# Shaping a nanobody against CutA1

The target is the divalent ion tolerance protein CutA1.

Target sequence: MEFYVVLITAPDEQSAREIAMKLVEEDLAKCVNIVKNITSIFTWEGKIETAPEALMIAKTRKDKFQSLMQRVKELHSYTVAEVIALPIVEGSEAYLSWLRS

Starting nanobody, numbered sequentially rather than by an antibody scheme: EVQLVESGGGLVQPGGSLTLSCAASGFTFSRLVMAWYRQAPGKKRELVAGIISNGRTEYMDSVKGRFTISRDNAKNSVYLQMNSLRAEDTAVYYCATAEYIKGYPFKEERLKLWGQGTLVTVSS

This is the structural model for those sequences.
């Protein structure tokens, strides 16, 4: 069984909470941490821009990632949602057993 | 051809009401932000109201409680209900749209597609 950490940004903490709640309610993620008050620096149309955001850190099974990504796309206010995954290469056995359940 | 077409402008007495409509053709706006801007003669264009894809709205202070923006994704349209109209609301009203990626969604310079405008005149 493979597990992912999924990084998702949102325009503010409230937006992140709404998305995170749905992902957990619908069992697309087992847990979502929210880091509020991040600063995003990015290029838009040849200019460097800065924006405040919130970061969601979701933990889920690899086999749920495509459904999770599609659901975030539907829920997200951004036209193009930032949803990327990293593999969990190691973790405590009790925690990984909980993610699997 | 892609375009936004405003309608519903006209002459109205102070205290009256109008409903402005903006229809998108040649594209679907359900995932886009939509905004109403207005420009009075000799003035800069200013944001009146905006709405994002999930229905959240923003209004300029002088129109709060009097104006309501709404969207109907099935009809590919956005509306501005204007109540308790005042002489200072006289302007050409434009609808505009953009993608919402990051940052403040209703910046004038980020709004890529604009309608031709509809004139609202509030006069006795």
């Amino acid at each position: 069984m493979e597990f992912y950490v999924v990084l998702i940004t949102a325009p503010d903490e409230q937006s992140a909470r709404e998305i995170a709640m749905k992902l957990v309610e619908e069992d697309l993620a087992k847990c979502v941490n929210i880091v509020k008050n991040i600063t995003s620096i990015f290029t838009w149309e040849g200019k460097i821009e800065t924006a405040p955001e919130a970061l969601m850190i979701a933990k889920t099974r690899k086999d749920k990632f495509q459904s999770l990504m599609q659901r975030v796309k539907e829920l997200h206010s951004y036209t193009v949602a930032e949803v990327i995954a990293l593999p969990i290469v190691e973790g405590s056995e009790a925690y990984l057993s909980w993610l699997r359940s | 051809e892609v375009q936004l077409v405003e309608s519903g402008g006209g002459l109205v007495q102070p205290g009256g009401s109008l409903t402005l409509s903006c229809a998108a053709s040649g594209f679907t706006f359900s995932r886009l932000v939509m905004a109403w801007y207005r420009q009075a003669p000799g003035k800069k264009r200013e944001l009146v109201a905006g709405i994002i894809s999930n229905g959240r709205t923003e209004y300029m202070d002088s129109v709060k409680g009097r104006f309501t923006i709404s969207r109907d994704n099935a009809k590919n349209s956005v509306y501005l209900q204007m109540n308790s109209l005042r002489a200072e609301d006289t302007a050409v009203y434009y609808c505009a749209t953009a993608e919402y990626i990051k940052g403040y969604p209703f910046k004038e310079e980020r709004l890529k597609l604009w309608g031709q405008g509809t004139l609202v005149t509030v006069s006795s």

Every structure and every change in binding described here is a prediction, not a measurement.

## CDR3 and the target's aromatic surface

Design 1 makes the swap I101->F in the binder's CDR3 loop, where the isoleucine rests against target W44. Once the swap is made, the binder is predicted to grip the target more tightly than the starting nanobody does. F101 keeps the contact with W44 and also reaches target Y78, while binder E99 now touches W44 too. The larger, flat ring probably spans these aromatic residues better than isoleucine can. This design becomes the reference, the best so far, on which new swaps are made and judged.

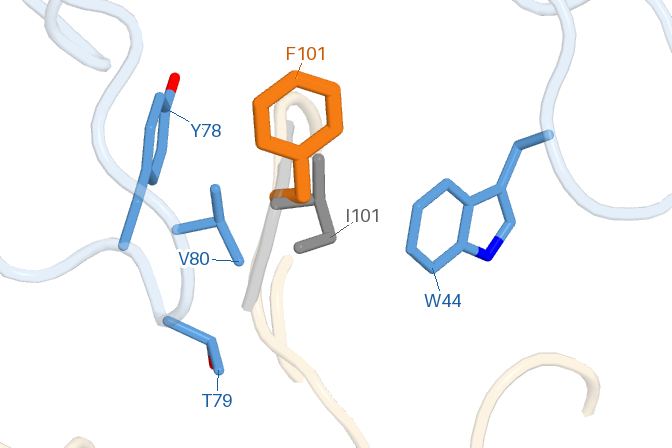
I101->F near target W44, Y78, T79 and V80, with the old side chain in gray, the new one in orange and target residues in blue. Here and below, any dashes link polar atoms that lie close in one sampled model; a bond that most other predictions lack is treated as absent in the text.

Design 2 makes R110->D in CDR3. The arginine lies against target W44 and forms a salt bridge with target E49. Calculations indicate that the swap disfavors complex formation. D110 makes neither contact and brings a negative charge close to target E45 and E49, while binder E99 loses touch with W44. Repulsion between like charges probably adds to the cost of the lost contacts, and R110 stays.

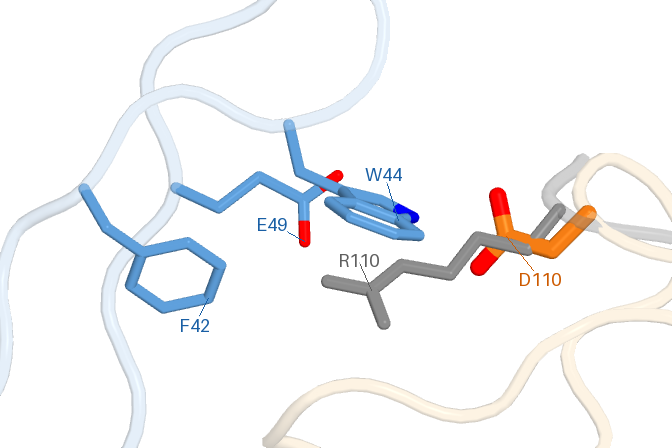
R110->D beside target F42, W44 and E49.

Design 3 makes Y100->Q in CDR3. The tyrosine sits against target S77 and Y78, and its backbone hydrogen-bonds with target T79. The variant is predicted to bind far worse than the reference. It cannot be placed reliably on the target, so its new contacts are unknown. Glutamine has the same backbone groups, which suggests that the ring matters, perhaps by holding the loop where those hydrogen bonds can form.

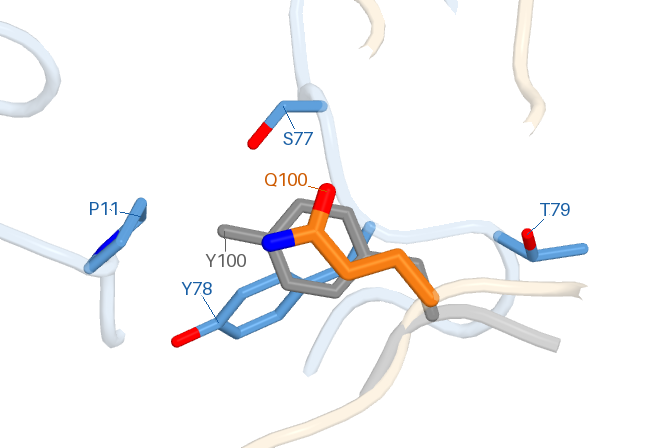
Y100->Q with target P11, S77, Y78 and T79.

Design 4 makes F101->P, replacing the CDR3 ring that touches target W44 and Y78. With this swap, the binder is expected to hold the target far more loosely than the reference does. P101 touches target F42 and W44 but not Y78. Elsewhere, binder N54 meets target S77 and binder K107 forms a salt bridge with target E49, yet these gains do not compensate. Proline is short and restricts the backbone, so it may both give up aromatic packing and strain the loop.

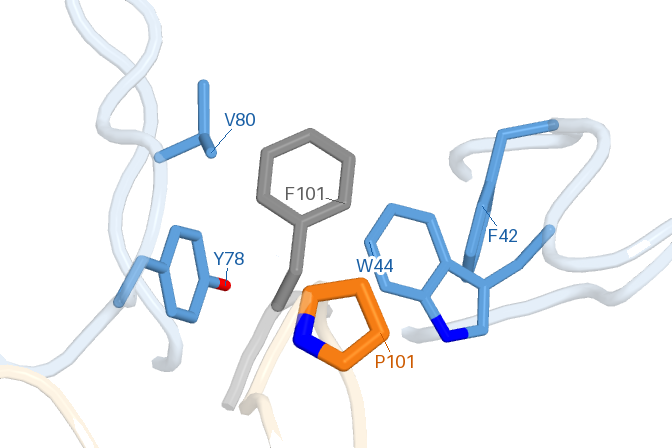
F101->P among target F42, W44, Y78 and V80.

## Charged side chains across the loops

Design 5 pairs R56->S in CDR2 with R110->K in CDR3. R56 hydrogen-bonds to target S15 and forms a salt bridge with target E18, while R110 engages target W44 and E49. Modelling indicates that the pair disfavors complex formation. S56 makes no lasting contact, and K110 keeps the E49 salt bridge but no longer lies against W44. Either loss could be responsible, and neither swap is kept.

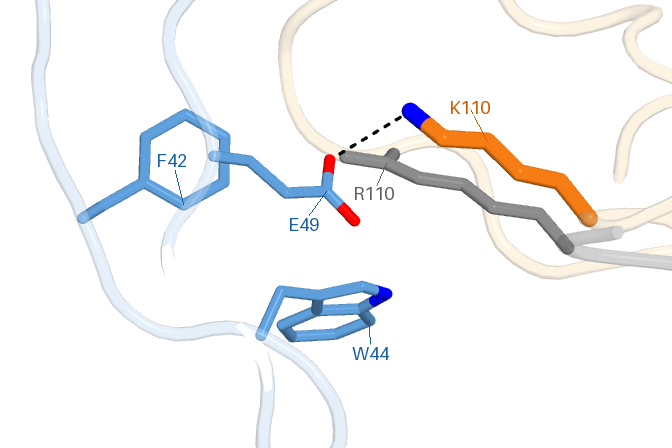
R110->K near target F42, W44 and E49.

Design 6 makes K102->M in CDR3. On the target, this lysine hydrogen-bonds to T9, lies against F42, E53 and Y78, and forms salt bridges with E53 and E82. The variant's predicted binding is far worse, and no dependable bound arrangement emerges. Methionine resembles the greasy stem of lysine but lacks its charged tip, so the likely cost is leaving the target's glutamates without their partner.

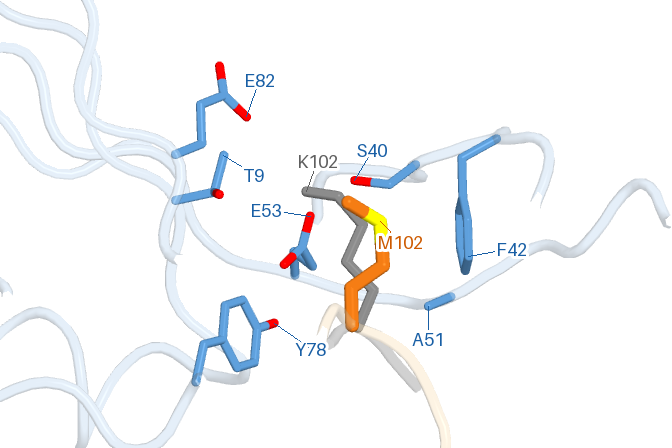
K102->M amid target T9, F42, E53, Y78 and E82.

Design 7 combines R31->M in CDR1 with R110->N in CDR3. R31 hydrogen-bonds to the backbone of target H76 and Y78, and through its own backbone to target T79. R110 contacts target W44 and E49. Once both swaps are made, the computed grip is far looser than that of the reference, and the binder's position is uncertain. Methionine cannot donate arginine's side-chain hydrogen bonds, and asparagine cannot form a salt bridge, but their shares of the loss cannot be separated.

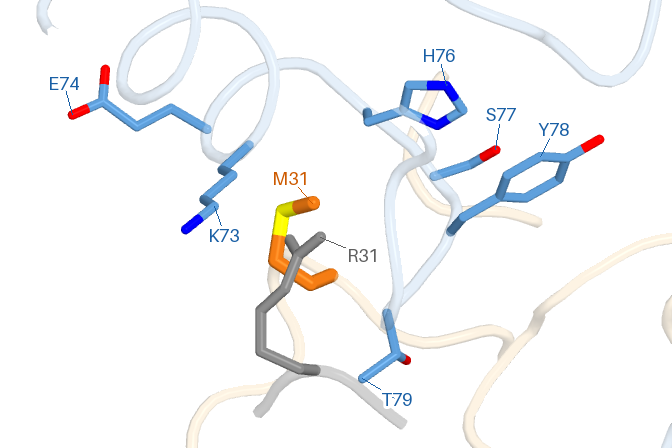
R31->M alongside target K73, H76, S77, Y78 and T79.

Design 8 makes E99->I and R110->K, both in CDR3. E99 touches target W44 and T79, while R110 touches W44 and pairs with target E49. Calculations indicate that the combination is roughly neutral toward complex formation, so the reference stands. I99 touches the same residues as the glutamate, and K110 retains only the salt bridge. Lysine may therefore be tolerable at 110, which would point to R56->S as the problem in design 5, although a gain from I99 could be masking a loss here.

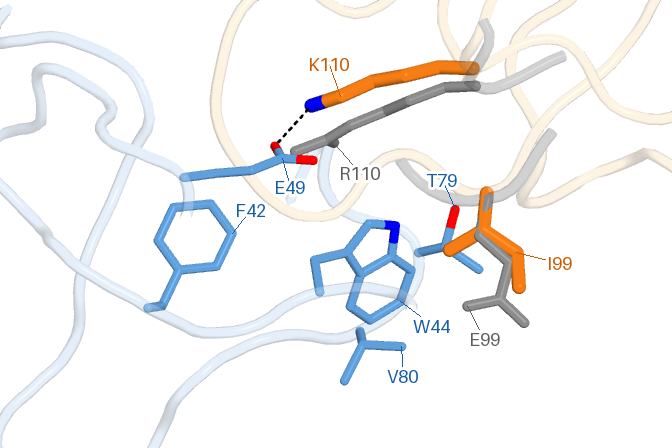
E99->I and R110->K with target F42, W44, E49, T79 and V80.

## The acidic pocket and the neighboring target loop

Design 9 makes Y100->H and K102->R in CDR3. Y100 lies along target S77 to T79, and K102 reaches target T9, E53 and E82. The double variant is predicted to bind far worse, with no trustworthy placement on the target. Both swaps look conservative, since one keeps a ring and the other a positive charge. However, histidine is smaller than tyrosine, and arginine's broad tip may not fit where lysine's does. Either or both could account for the result.

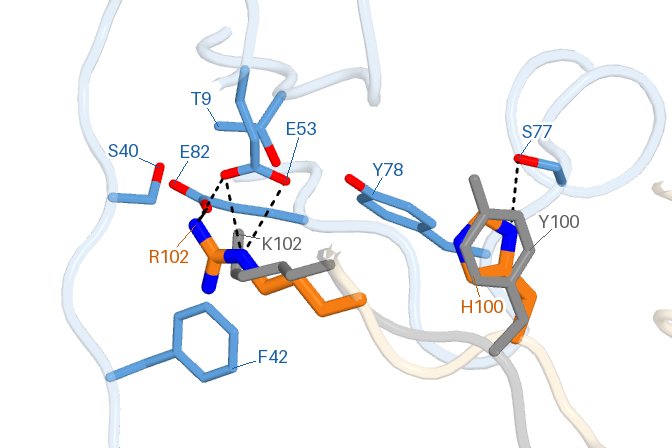
K102->R and Y100->H near target T9, F42, E53, S77, Y78 and E82.

Design 10 makes E99->H and K102->H in CDR3. The glutamate rests on target W44 and T79, and the lysine pairs with target E53 and E82. With both histidines in place, the binder is expected to grip far more loosely than the reference does. The model gives no reliable contacts. Histidine is shorter than lysine and mostly uncharged at neutral pH, so lost salt bridges are a plausible cause, though H99 may contribute.

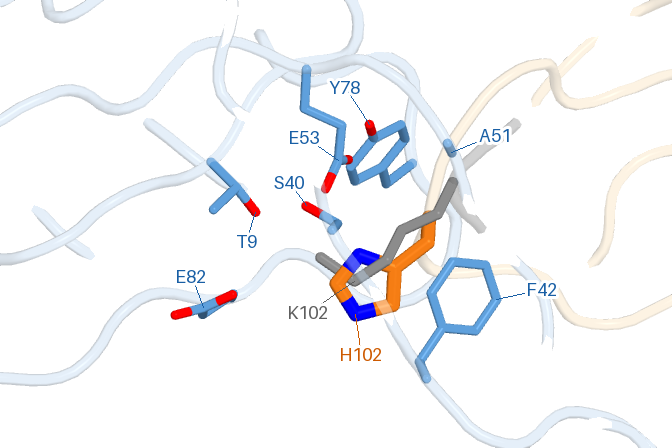
K102->H surrounded by target T9, F42, E53, Y78 and E82.

Design 11 joins R31->L in CDR1 with K112->Y in CDR3. R31 bonds to the target backbone at H76 and Y78, and K112 forms a salt bridge with target E45. In the calculations, the pair strongly disfavors complex formation, and the bound geometry is unresolved. Leucine offers no side-chain hydrogen bonds, and tyrosine no positive charge. Together with design 7, this suggests that R31 matters, but neither design changes it alone.

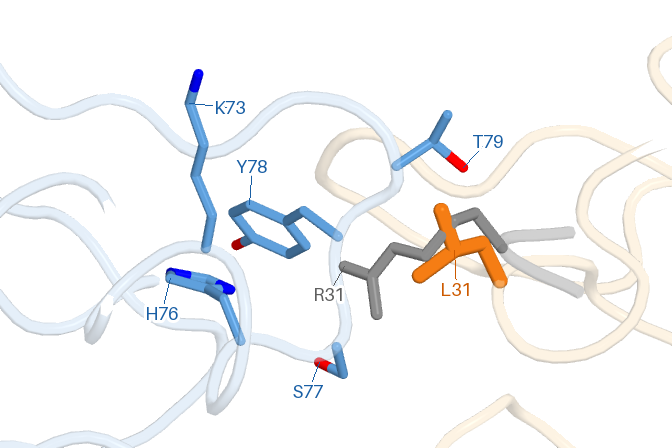
R31->L next to target K73, H76, S77, Y78 and T79.

Design 12 makes K102->F alone. Besides its polar contacts, this CDR3 lysine lies against the aromatic target residues F42 and Y78. The variant is modelled as binding far worse and finds no convincing position on the target. Aromatic neighbors apparently are not enough to make a site suit a ring, since phenylalanine puts uncharged bulk beside target E53 and E82.

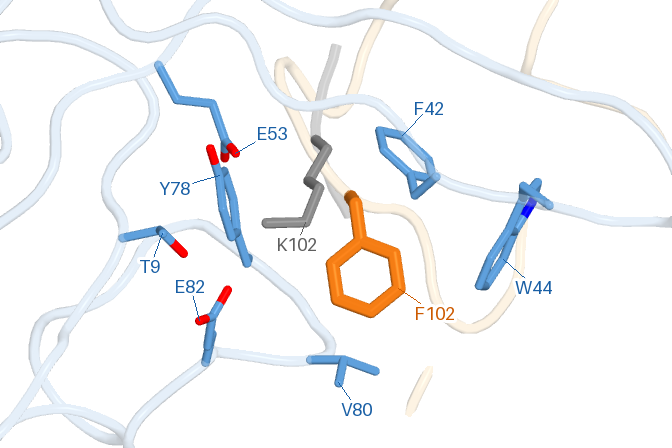
K102->F with target F42, W44, E53, Y78 and E82.

## CDR2 and the length of CDR3

Design 13 combines I52->V in CDR2 with E99->F in CDR3. I52 only grazes target S77, and E99 touches target W44 and T79. Once these swaps are made, the binder is predicted to grip more tightly than the reference does. V52 settles against S77, and F99 reaches target V80 as well as W44 and T79. Binder S53 gains a hydrogen bond to the backbone of target H76, while binder N54 bonds to the backbone of target L75 and touches H76.

The smaller valine may let CDR2 sit closer, and the ring may cover more nonpolar surface, but neither swap can be credited alone. Both are carried into the new reference.

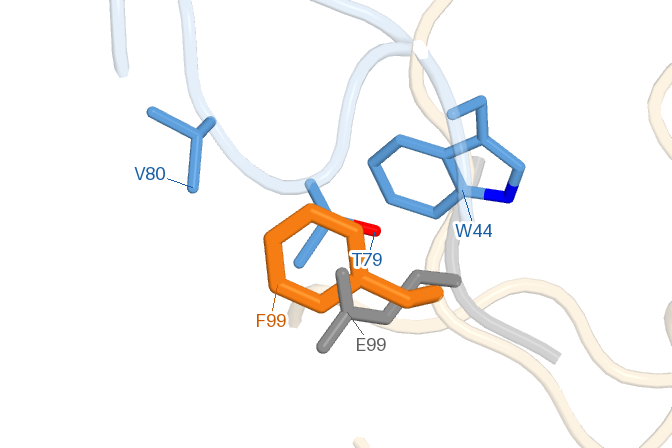
E99->F beside target W44, T79 and V80.

Design 14 makes A98->G near the start of CDR3, where the alanine has only a glancing contact with target T79. Calculations indicate that the swap favors complex formation, and this design becomes the reference. G98 touches T79 just as lightly, so the contacts do not explain the gain. Glycine's backbone freedom might help the adjoining aromatic residues settle.

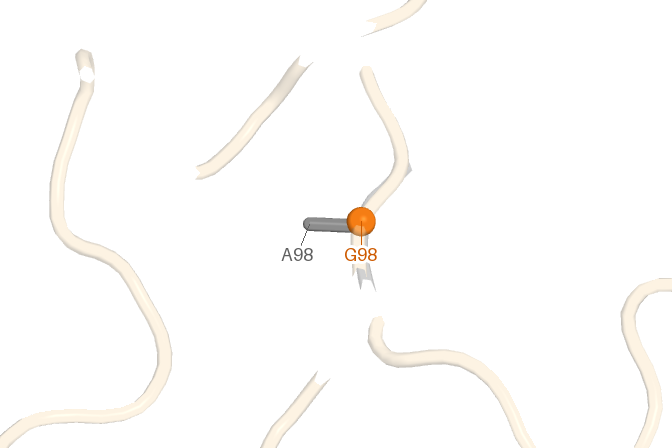
A98->G, with no target residue close enough to be drawn.

Design 15 makes K102->N, replacing the CDR3 lysine that bonds to target T9, E53 and E82. The variant is predicted to bind far worse than the reference, and its placement is too uncertain to describe. Asparagine can form hydrogen bonds but is short and neutral, so polarity alone seems insufficient here.

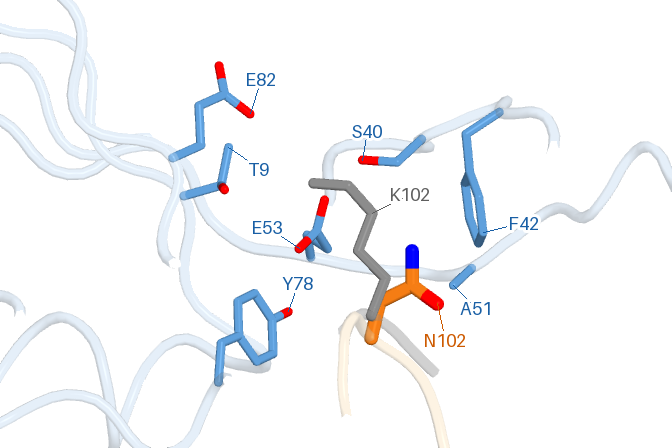
K102->N among target T9, F42, E53, Y78 and E82.

Design 16 makes Y104->D at a CDR3 position with no persistent target contact. After the swap, the binder is expected to grip about as tightly as the reference does. D104 also stays clear of the target, which probably explains the tolerance. Binder R31 gains a hydrogen bond to the backbone of target H76 but stops resting against target T79, and binder F101 trades target Y78 for V80. The swap is not kept.

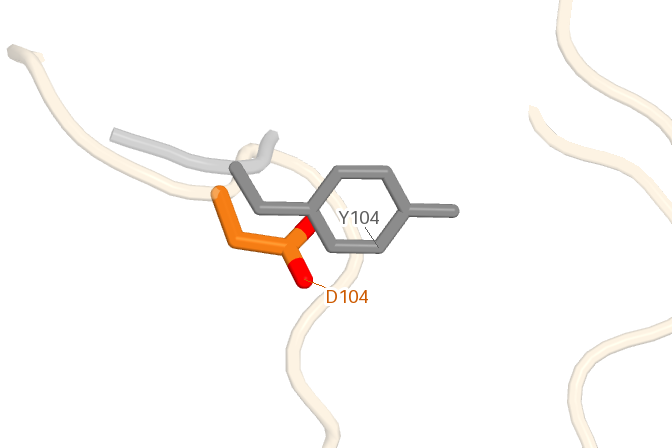
Y104->D, with no target residue near enough to appear.

## The whole interface

The best design overall is design 14, which carries I52->V, A98->G, E99->F and I101->F. It is predicted to bind far better than the starting nanobody, with moderate confidence in the modelled interface.

Final sequence: EVQLVESGGGLVQPGGSLTLSCAASGFTFSRLVMAWYRQAPGKKRELVAGIVSNGRTEYMDSVKGRFTISRDNAKNSVYLQMNSLRAEDTAVYYCATGFYFKGYPFKEERLKLWGQGTLVTVSS

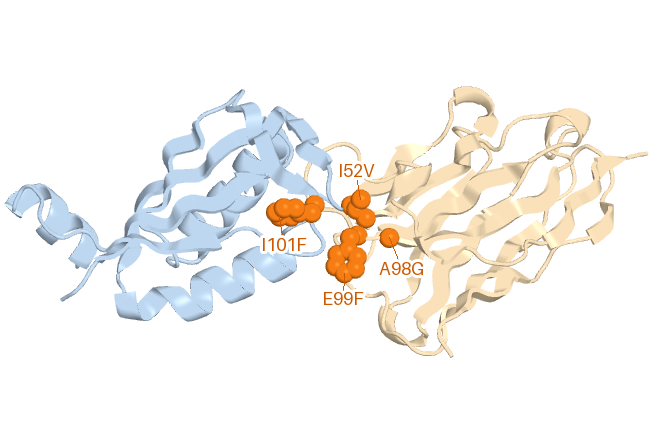
The final complex, with the target in pale blue, the binder in pale orange and the side chains that differ from the start as orange spheres.

The predictions most clearly favor lysine at binder position 102, whose long stem and compact positive tip suit the pocket formed by target T9, F42, E53, Y78 and E82. Beside it, they favor aromatic rings: binder Y100 along target S77 to T79, and binder F101 across target W44 and Y78. Glycine is preferred to alanine at binder position 98. Binder F99 and V52 are favored as a pair, with CDR2 residues S53 and N54 bonding to the target backbone from L75 to S77.

Around this core, the models favor positive side chains at binder positions 110 and 112, facing target E49 and E45, and a hydrogen-bonding arginine at 31, although the evidence for 31 and 112 comes only from paired swaps. Binder R56 is less certain, since it is absent from the final interface, and position 104 tolerates aspartate. The predictions argue against an acid at 110, proline at 101, glutamine at 100 and, above all, replacing the lysine at 102.